Student: How does a binder grip a surface that mixes acidic and basic side chains with small nonpolar patches? That is the problem posed by this site on an R3H domain-containing protein from rosids.

The target sequence is: MSTTQFAMVEELAFLVKDNLPSKHLVLSMEEALVNFLQDDNSADGVLELEPMDSYNRLLLHRLADIFGFAHESVGEGVDRHLILERCSETSMYANTDESLN

The starting binder, a nanobody, is: QVQLQESGGGLVQAGGSLRLSCAASGGTSSIKKMAWFRQAPGKAREFAAGILTRVPSTDYEDSVKGRFTISRDNAKNTMYLQMNSLKPEDTAVYYCAARTNYGGDTDDPSVGFDYWGKGTQVTVSS

Here is the predicted structure of the unmutated complex.
Amino acid sequence: MSTTQFAMVEELAFLVKDNLPSKHLVLSMEEALVNFLQDDNSADGVLELEPMDSYNRLLLHRLADIFGFAHESVGEGVDRHLILERCSETSMYANTDESLN
Amino acid sequence: QVQLQESGGGLVQAGGSLRLSCAASGGTSSIKKMAWFRQAPGKAREFAAGILTRVPSTDYEDSVKGRFTISRDNAKNTMYLQMNSLKPEDTAVYYCAARTNYGGDTDDPSVGFDYWGKGTQVTVSS
């Protein structure tokens, strides 16, 4: 994990330290993203996330930056959610570092 | 380097239609999103419509919803803006824009564009 990735993980951990539901969301999404990247049969390399509020979307945009996904919010109101796209910059960061804990 | 060239602008009567085209060249496989922006005289440039390149997702500014339709021909690397029911208020220079970067704050559909065309004038007369 690069020094920049480590700093982004520490910032994300700080953002969720007092918000257990958001912390659980981020941790579960991290695991899902690792599993997604390990699946060589991902047909188009695009992942569509569940709708969530603007704060949780911010957290997951930060998580997407850590992995190097292309990421975008789509939909309106209660349906607004992220899509993530694998690209040449996307890489798996070490998930054994659970500094969020 | 991505290069963008708009065409299709012109003079049209209120209630009429125009179709704008934006041809993309140079490094087009890196393009994640394309959009049309417009700038009326004396006003800031504003987002009008956007389209993602890998999934069927579009965004529209409220004042153009239902009248404008953005589309893309992947084989030609060309984006289109079909403008119907044109109003004098639609008079502006229309810019094609592309985003090739990822990351940052992409919750806002109008941010992150790093390549721009020179623009094409649309004038809607009453």

Tutor: Binding strips water from charged groups, so they generally need partners in return, while nonpolar patches need a close fit. All structures and binding effects here are model predictions, with nothing measured. Numbering runs sequentially along each chain, without an antibody scheme.

Student: The first trial makes two replacements in the binder, Arg54Thr in CDR2 and Arg99Ser in CDR3. What happens?

Tutor: The modelled interaction gets much weaker than the starting design's. The binder's Arg54 forms a salt bridge with the target's Glu85 and a hydrogen bond to its Asp44 backbone, while the binder's Arg99 pairs with the target's Glu72. Short, neutral side chains cannot supply those salt bridges, and no reliable binding geometry emerges. This trial cannot divide the blame.

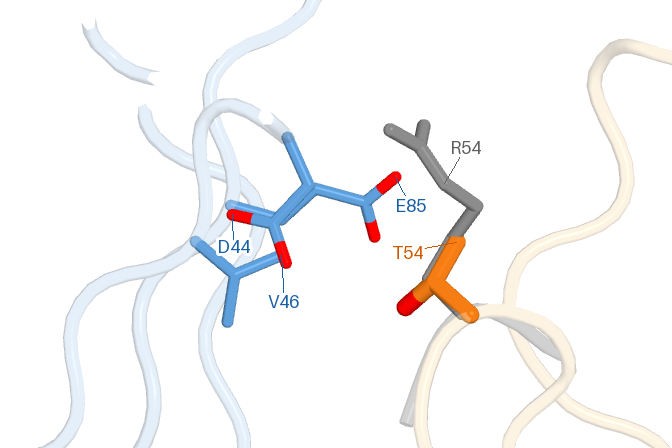
Arg54Thr is laid onto the earlier pose near the target's Asp44, Val46 and Glu85, with the old side chain gray, the new one orange and target residues blue. Each close-up shows one of several predicted models, with close polar atoms joined by dashes; the discussion ignores those that don't recur across predictions.

Student: What about Tyr102Lys, in CDR3?

Tutor: It is favored by the calculation and becomes the running best. The tyrosine lies against the target's Gly68, Phe69, Ala70, Cys87 and Glu89. Lysine keeps the Gly68, Ala70 and Glu89 contacts and adds a backbone-to-backbone hydrogen bond with the target's His71, though the binder's Gly104 loses its bond to the target's Asp65. A flexible, positive side chain plausibly suits the neighboring glutamate.

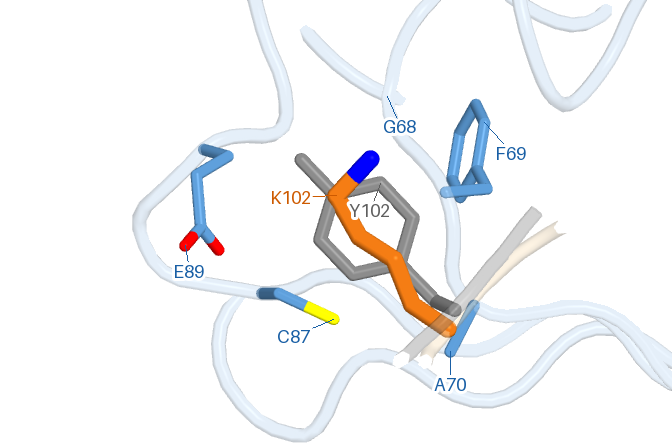
Tyr102Lys is shown with the target's Gly68, Phe69, Ala70, Cys87 and Glu89.

Student: With Lys102 in place, how does Arg54Pro fare?

Tutor: It is predicted to destabilize the complex. Proline still touches the target's Glu85 but gives up the salt bridge, along with the Asp44 hydrogen bond and Val46 packing. The binder's Gly104 regains its hydrogen bond, which apparently does not make up for this.

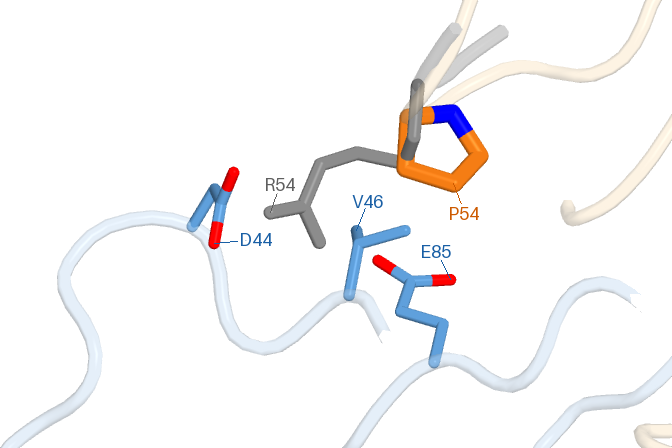
Arg54Pro is shown with the target's Asp44, Val46 and Glu85.

Student: And Pro109Ile, in CDR3?

Tutor: The calculation strongly disfavors it and cannot place the binder with confidence. The proline only grazes the target's Glu72 and Arg80, so contacts explain little. Its ring restricts the backbone and may hold the loop in shape.

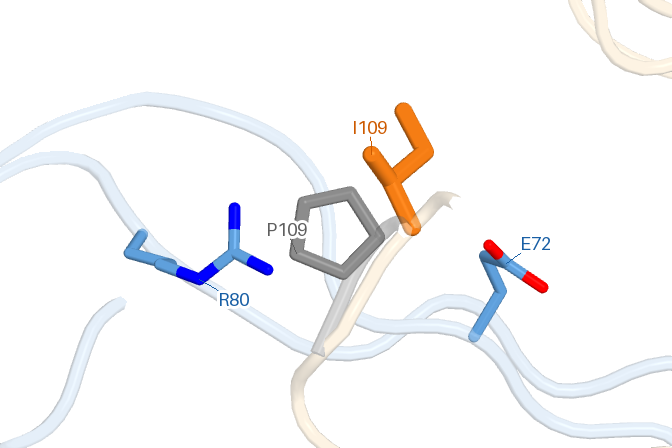
Pro109Ile is shown with the target's Glu72 and Arg80.

Student: What does Arg99Met do?

Tutor: It makes the modelled interaction far weaker, leaving no dependable pose. Methionine is long and flexible like arginine but cannot form the salt bridge with the target's Glu72. Charge therefore seems to matter here, and its loss could also explain the first trial.

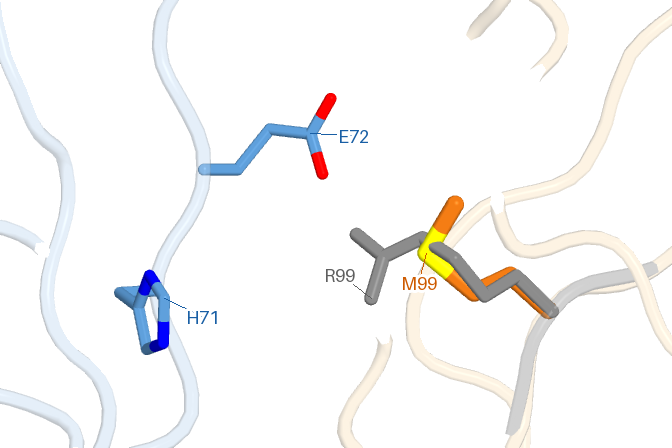
Arg99Met is laid onto the earlier pose beside the target's His71 and Glu72.

Student: How about Lys33Leu, in CDR1?

Tutor: This is predicted to destabilize the complex severely. The lysine lies against the target's Glu72 and forms another salt bridge with it. With leucine, no convincing arrangement is found, perhaps because a nonpolar group now sits beside that carboxylate.

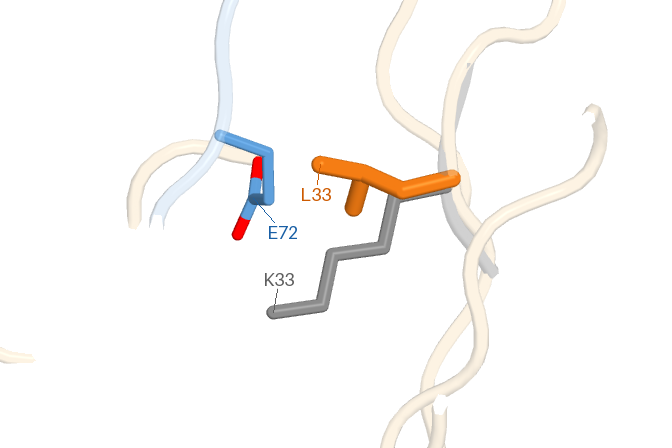
Lys33Leu is laid onto the earlier pose beside the target's Glu72.

Student: What happens with Pro109Ser?

Tutor: Again the modelled interaction gets much weaker, and the pose is uncertain. A small polar residue and a bulky nonpolar one both fare badly in place of a proline that hardly meets the target, which supports a role in shaping the loop.

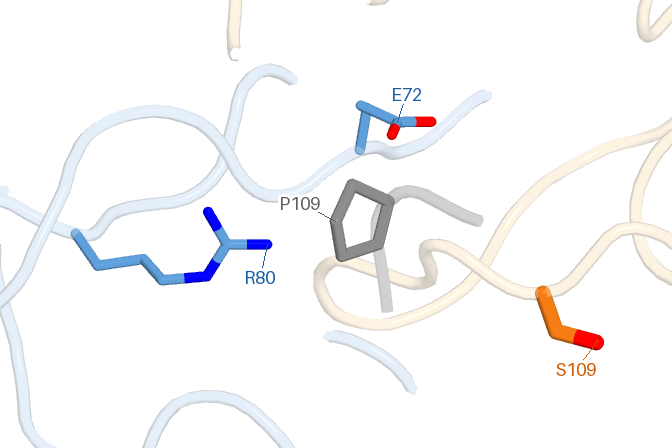
Pro109Ser is laid onto the earlier pose near the target's Glu72 and Arg80.

Student: Suppose Leu52Tyr in CDR2 is combined with Gly104Tyr in CDR3.

Tutor: The pair is heavily disfavored by the calculation, with no trustworthy pose. The leucine rests on the target's Glu72 and Val74, and the glycine sits at the fringe of its Asp65 and His71. Two added rings may crowd the interface, but their effects cannot be separated here.

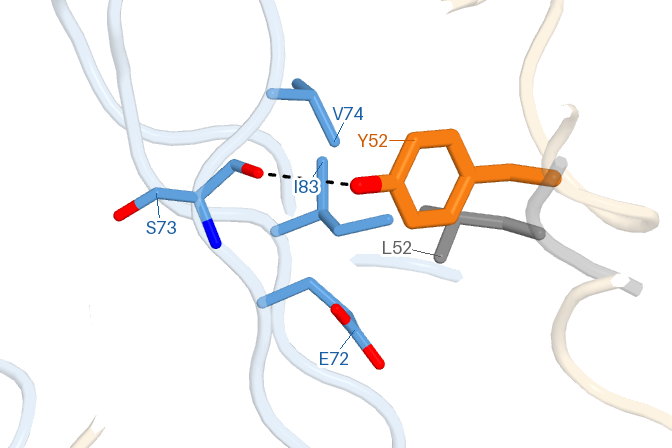
Leu52Tyr is shown with the target's Glu72, Ser73, Val74 and Ile83.

Student: What about Lys32Arg, in CDR1?

Tutor: It is predicted to stabilize the complex and joins Lys102 in the running best. Arginine keeps the salt bridge to the target's Glu85 but loses the packing on Ala70. The binder's Gly104 recovers its hydrogen bond to the target's Asp65, while the binder's Lys33 lets go of Glu72 and its Arg54 of Asp44. Arginine's broad charged group may pair better with the carboxylate, but these mixed changes do not clearly explain the gain.

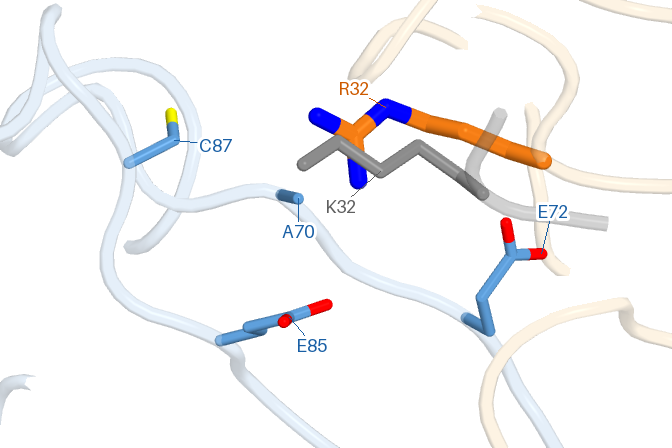
Lys32Arg is shown with the target's Ala70, Glu72, Glu85 and Cys87.

Student: On that background, what does Leu52Tyr do alone?

Tutor: The modelled interaction gets weaker. Tyrosine keeps leucine's contact with the target's Glu72, reaches Val74 and hydrogen-bonds to the Ser73 backbone. Despite these and other gains, the binder's Thr106 loses a hydrogen bond to the target's His71, and its Asp107 stops packing against His61 and Ser73. The larger ring may win local contacts by unseating CDR3.

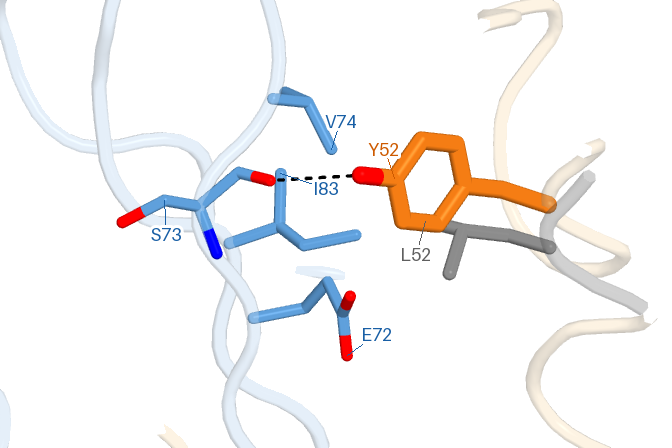
Leu52Tyr is shown with the target's Glu72, Ser73, Val74 and Ile83.

Student: And Gly103Ile, in CDR3?

Tutor: The calculation disfavors it by a wide margin. Glycine only brushes the target's Asp65 and His71. Isoleucine gains a backbone hydrogen bond to His71, but the binder's Lys102 loses its own, plus its contact with the target's Cys87. The binder's Asp59 also loses a salt bridge to the target's Arg80. The loop may need glycine's backbone freedom.

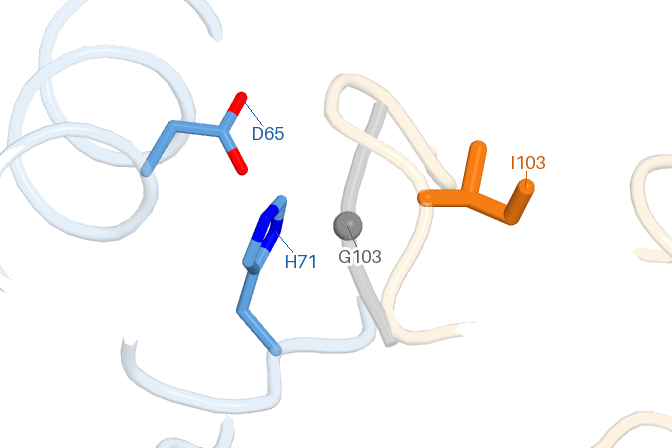
Gly103Ile is shown with the target's Asp65 and His71.

Student: What if Leu52Tyr comes with Gly103Pro?

Tutor: Together they are predicted to destabilize the complex. Tyrosine makes the same contacts as it does alone, and proline merely skims the target's Asp65. The binder's Asn101 takes over the target's Ala70, while Lys102 loses Ala70, Cys87 and its backbone bond to His71. That suggests a shifted loop, though neither replacement is isolated here.

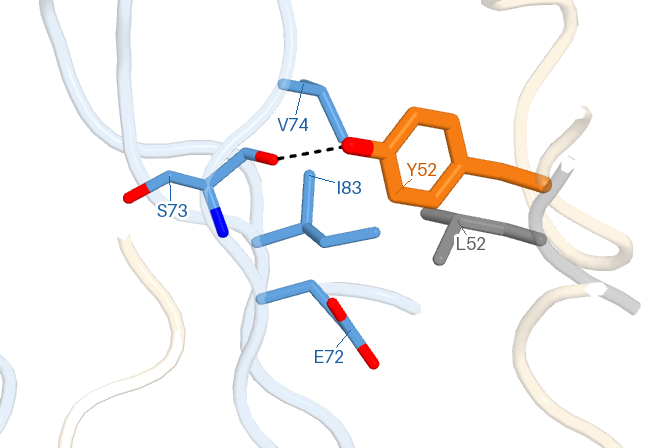
Leu52Tyr is shown near the target's Glu72, Ser73, Val74 and Ile83.

Student: How does Asn101Tyr, in CDR3, compare?

Tutor: The modelled interaction is essentially unchanged, so the running best keeps asparagine. Neither side chain makes lasting contact with the target, which probably explains the tolerance.

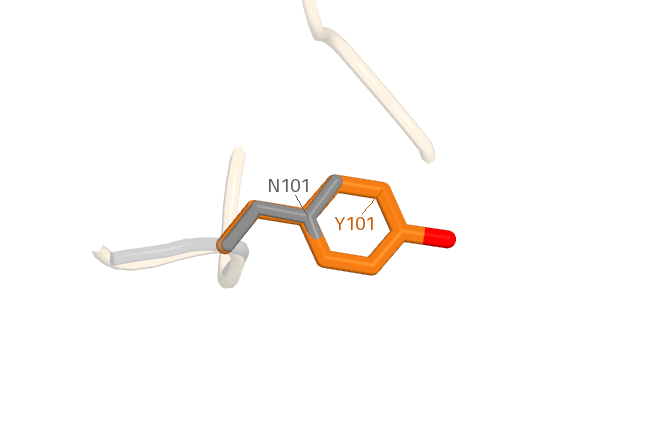
Asn101Tyr is shown, with no target residue close enough to be drawn.

Student: What about Asp107Leu, further along that loop?

Tutor: A large destabilization is predicted, with no settled pose. The aspartate forms salt bridges with the target's Arg57 and Arg80, hydrogen-bonds to Ser73 and packs against His61, while its backbone also bonds to Arg80. Leucine is similarly branched but offers this basic patch neither charge nor side-chain hydrogen bonds.

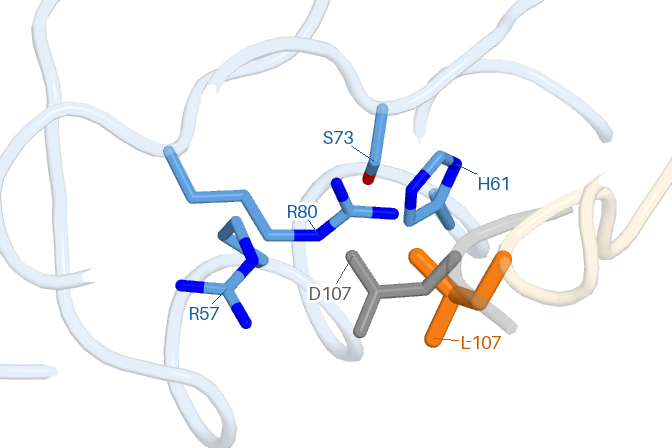
Asp107Leu is shown with the target's Arg57, His61, Ser73 and Arg80.

Student: What do Arg54Lys and Val55Trp do together in CDR2?

Tutor: The modelled interaction gets stronger, and both enter the running best. Lysine preserves the salt bridge to the target's Glu85. Valine touches only the target's Ile83, whereas tryptophan covers Val46 too, plausibly burying more nonpolar surface. The binder's Arg32 gains a salt bridge to the target's Glu72, though Lys102 packs less against Cys87 and Glu89. This trial alone cannot assign the credit.

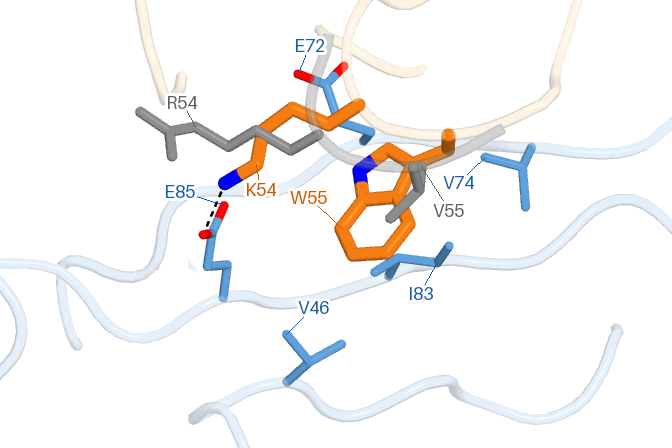
Val55Trp and Arg54Lys are shown with the target's Val46, Glu72, Val74, Ile83 and Glu85.

Student: From there, what does Lys102Tyr do?

Tutor: It is disfavored by the calculation. Both residues touch the target's Ala70 and make the backbone bond to His71. Tyrosine adds packing against Cys87 and Glu89 but sacrifices the salt bridge that lysine now makes with Glu89. Charge appears to be worth more here than a ring.

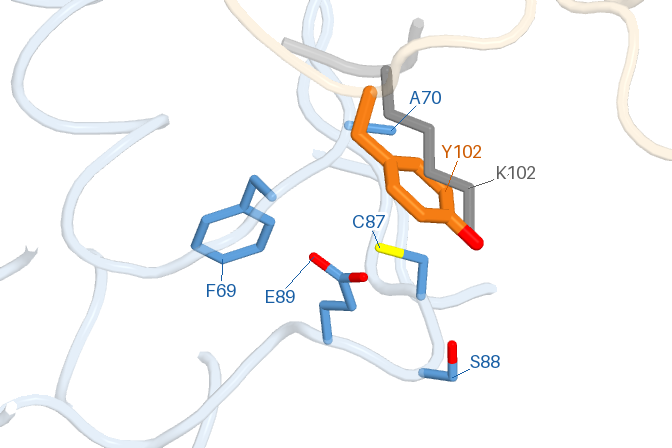
Lys102Tyr is shown with the target's Phe69, Ala70, Cys87, Ser88 and Glu89.

Student: And Gly103Pro by itself?

Tutor: It weakens the modelled interaction. Proline hardly touches the target, yet the binder's Lys102 again cedes the target's Ala70 to Asn101 and loses its His71 bond. The binder's Arg32 also parts from the target's Glu72. As with isoleucine, restricting this backbone seems to displace the neighboring residue.

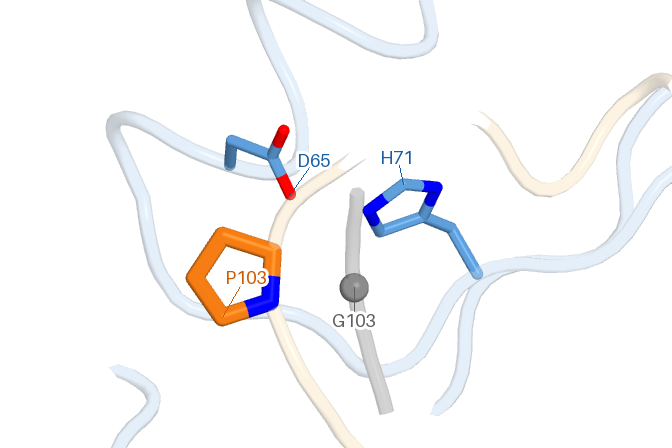
Gly103Pro is shown with the target's Asp65 and His71.

Student: What happens with Trp55Val?

Tutor: The reversal is predicted to destabilize the complex. Valine keeps the target's Ile83 but loses Val46. The binder's Arg32 loses its salt bridge to the target's Glu72, and Lys102 trades its Glu89 salt bridge for packing. Since Lys54 stays, this isolates a contribution from tryptophan.

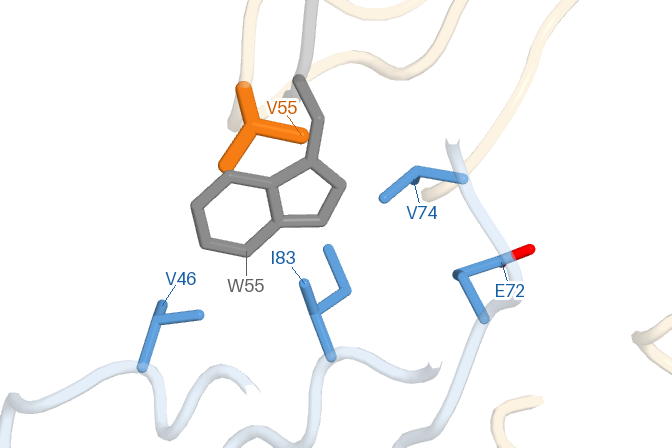
Trp55Val is shown with the target's Val46, Glu72, Val74 and Ile83.

Student: Which design comes out best overall?

Tutor: The one carrying Lys32Arg, Arg54Lys, Val55Trp and Tyr102Lys. Its modelled interaction is far stronger than the starting design's, and its interface is confidently predicted.

Its sequence is: QVQLQESGGGLVQAGGSLRLSCAASGGTSSIRKMAWFRQAPGKAREFAAGILTKWPSTDYEDSVKGRFTISRDNAKNTMYLQMNSLKPEDTAVYYCAARTNKGGDTDDPSVGFDYWGKGTQVTVSS

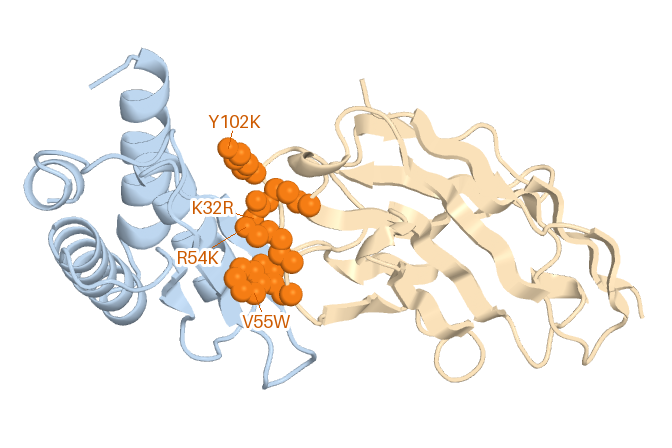
The final complex has the target in pale blue, the binder in pale orange and the side chains that differ from the start as orange spheres.

Student: So what does this target want from a binder?

Tutor: The predictions favor matching each patch. The binder's Arg32, Lys54, Arg99 and Lys102 bring positive charge to the target's Glu72, Glu85 and Glu89, while its Asp107 and Asp59 bring negative charge to the patch formed by the target's Arg57 and Arg80. A large aromatic side chain at binder position 55 covers the target's Val46 and Ile83. The binder's Thr106 hydrogen-bonds to the target's His61 and His71, supported by backbone bonds from binder positions 102 and 104.

The predictions also favor keeping the binder's Gly103 and Pro109, probably for loop shape, and Lys33, even though its salt bridge does not persist. They argue against neutral replacements at binder positions 33, 54, 99 and 107, and against tyrosine at 52 or 102, where extra packing comes with the loss of polar contacts.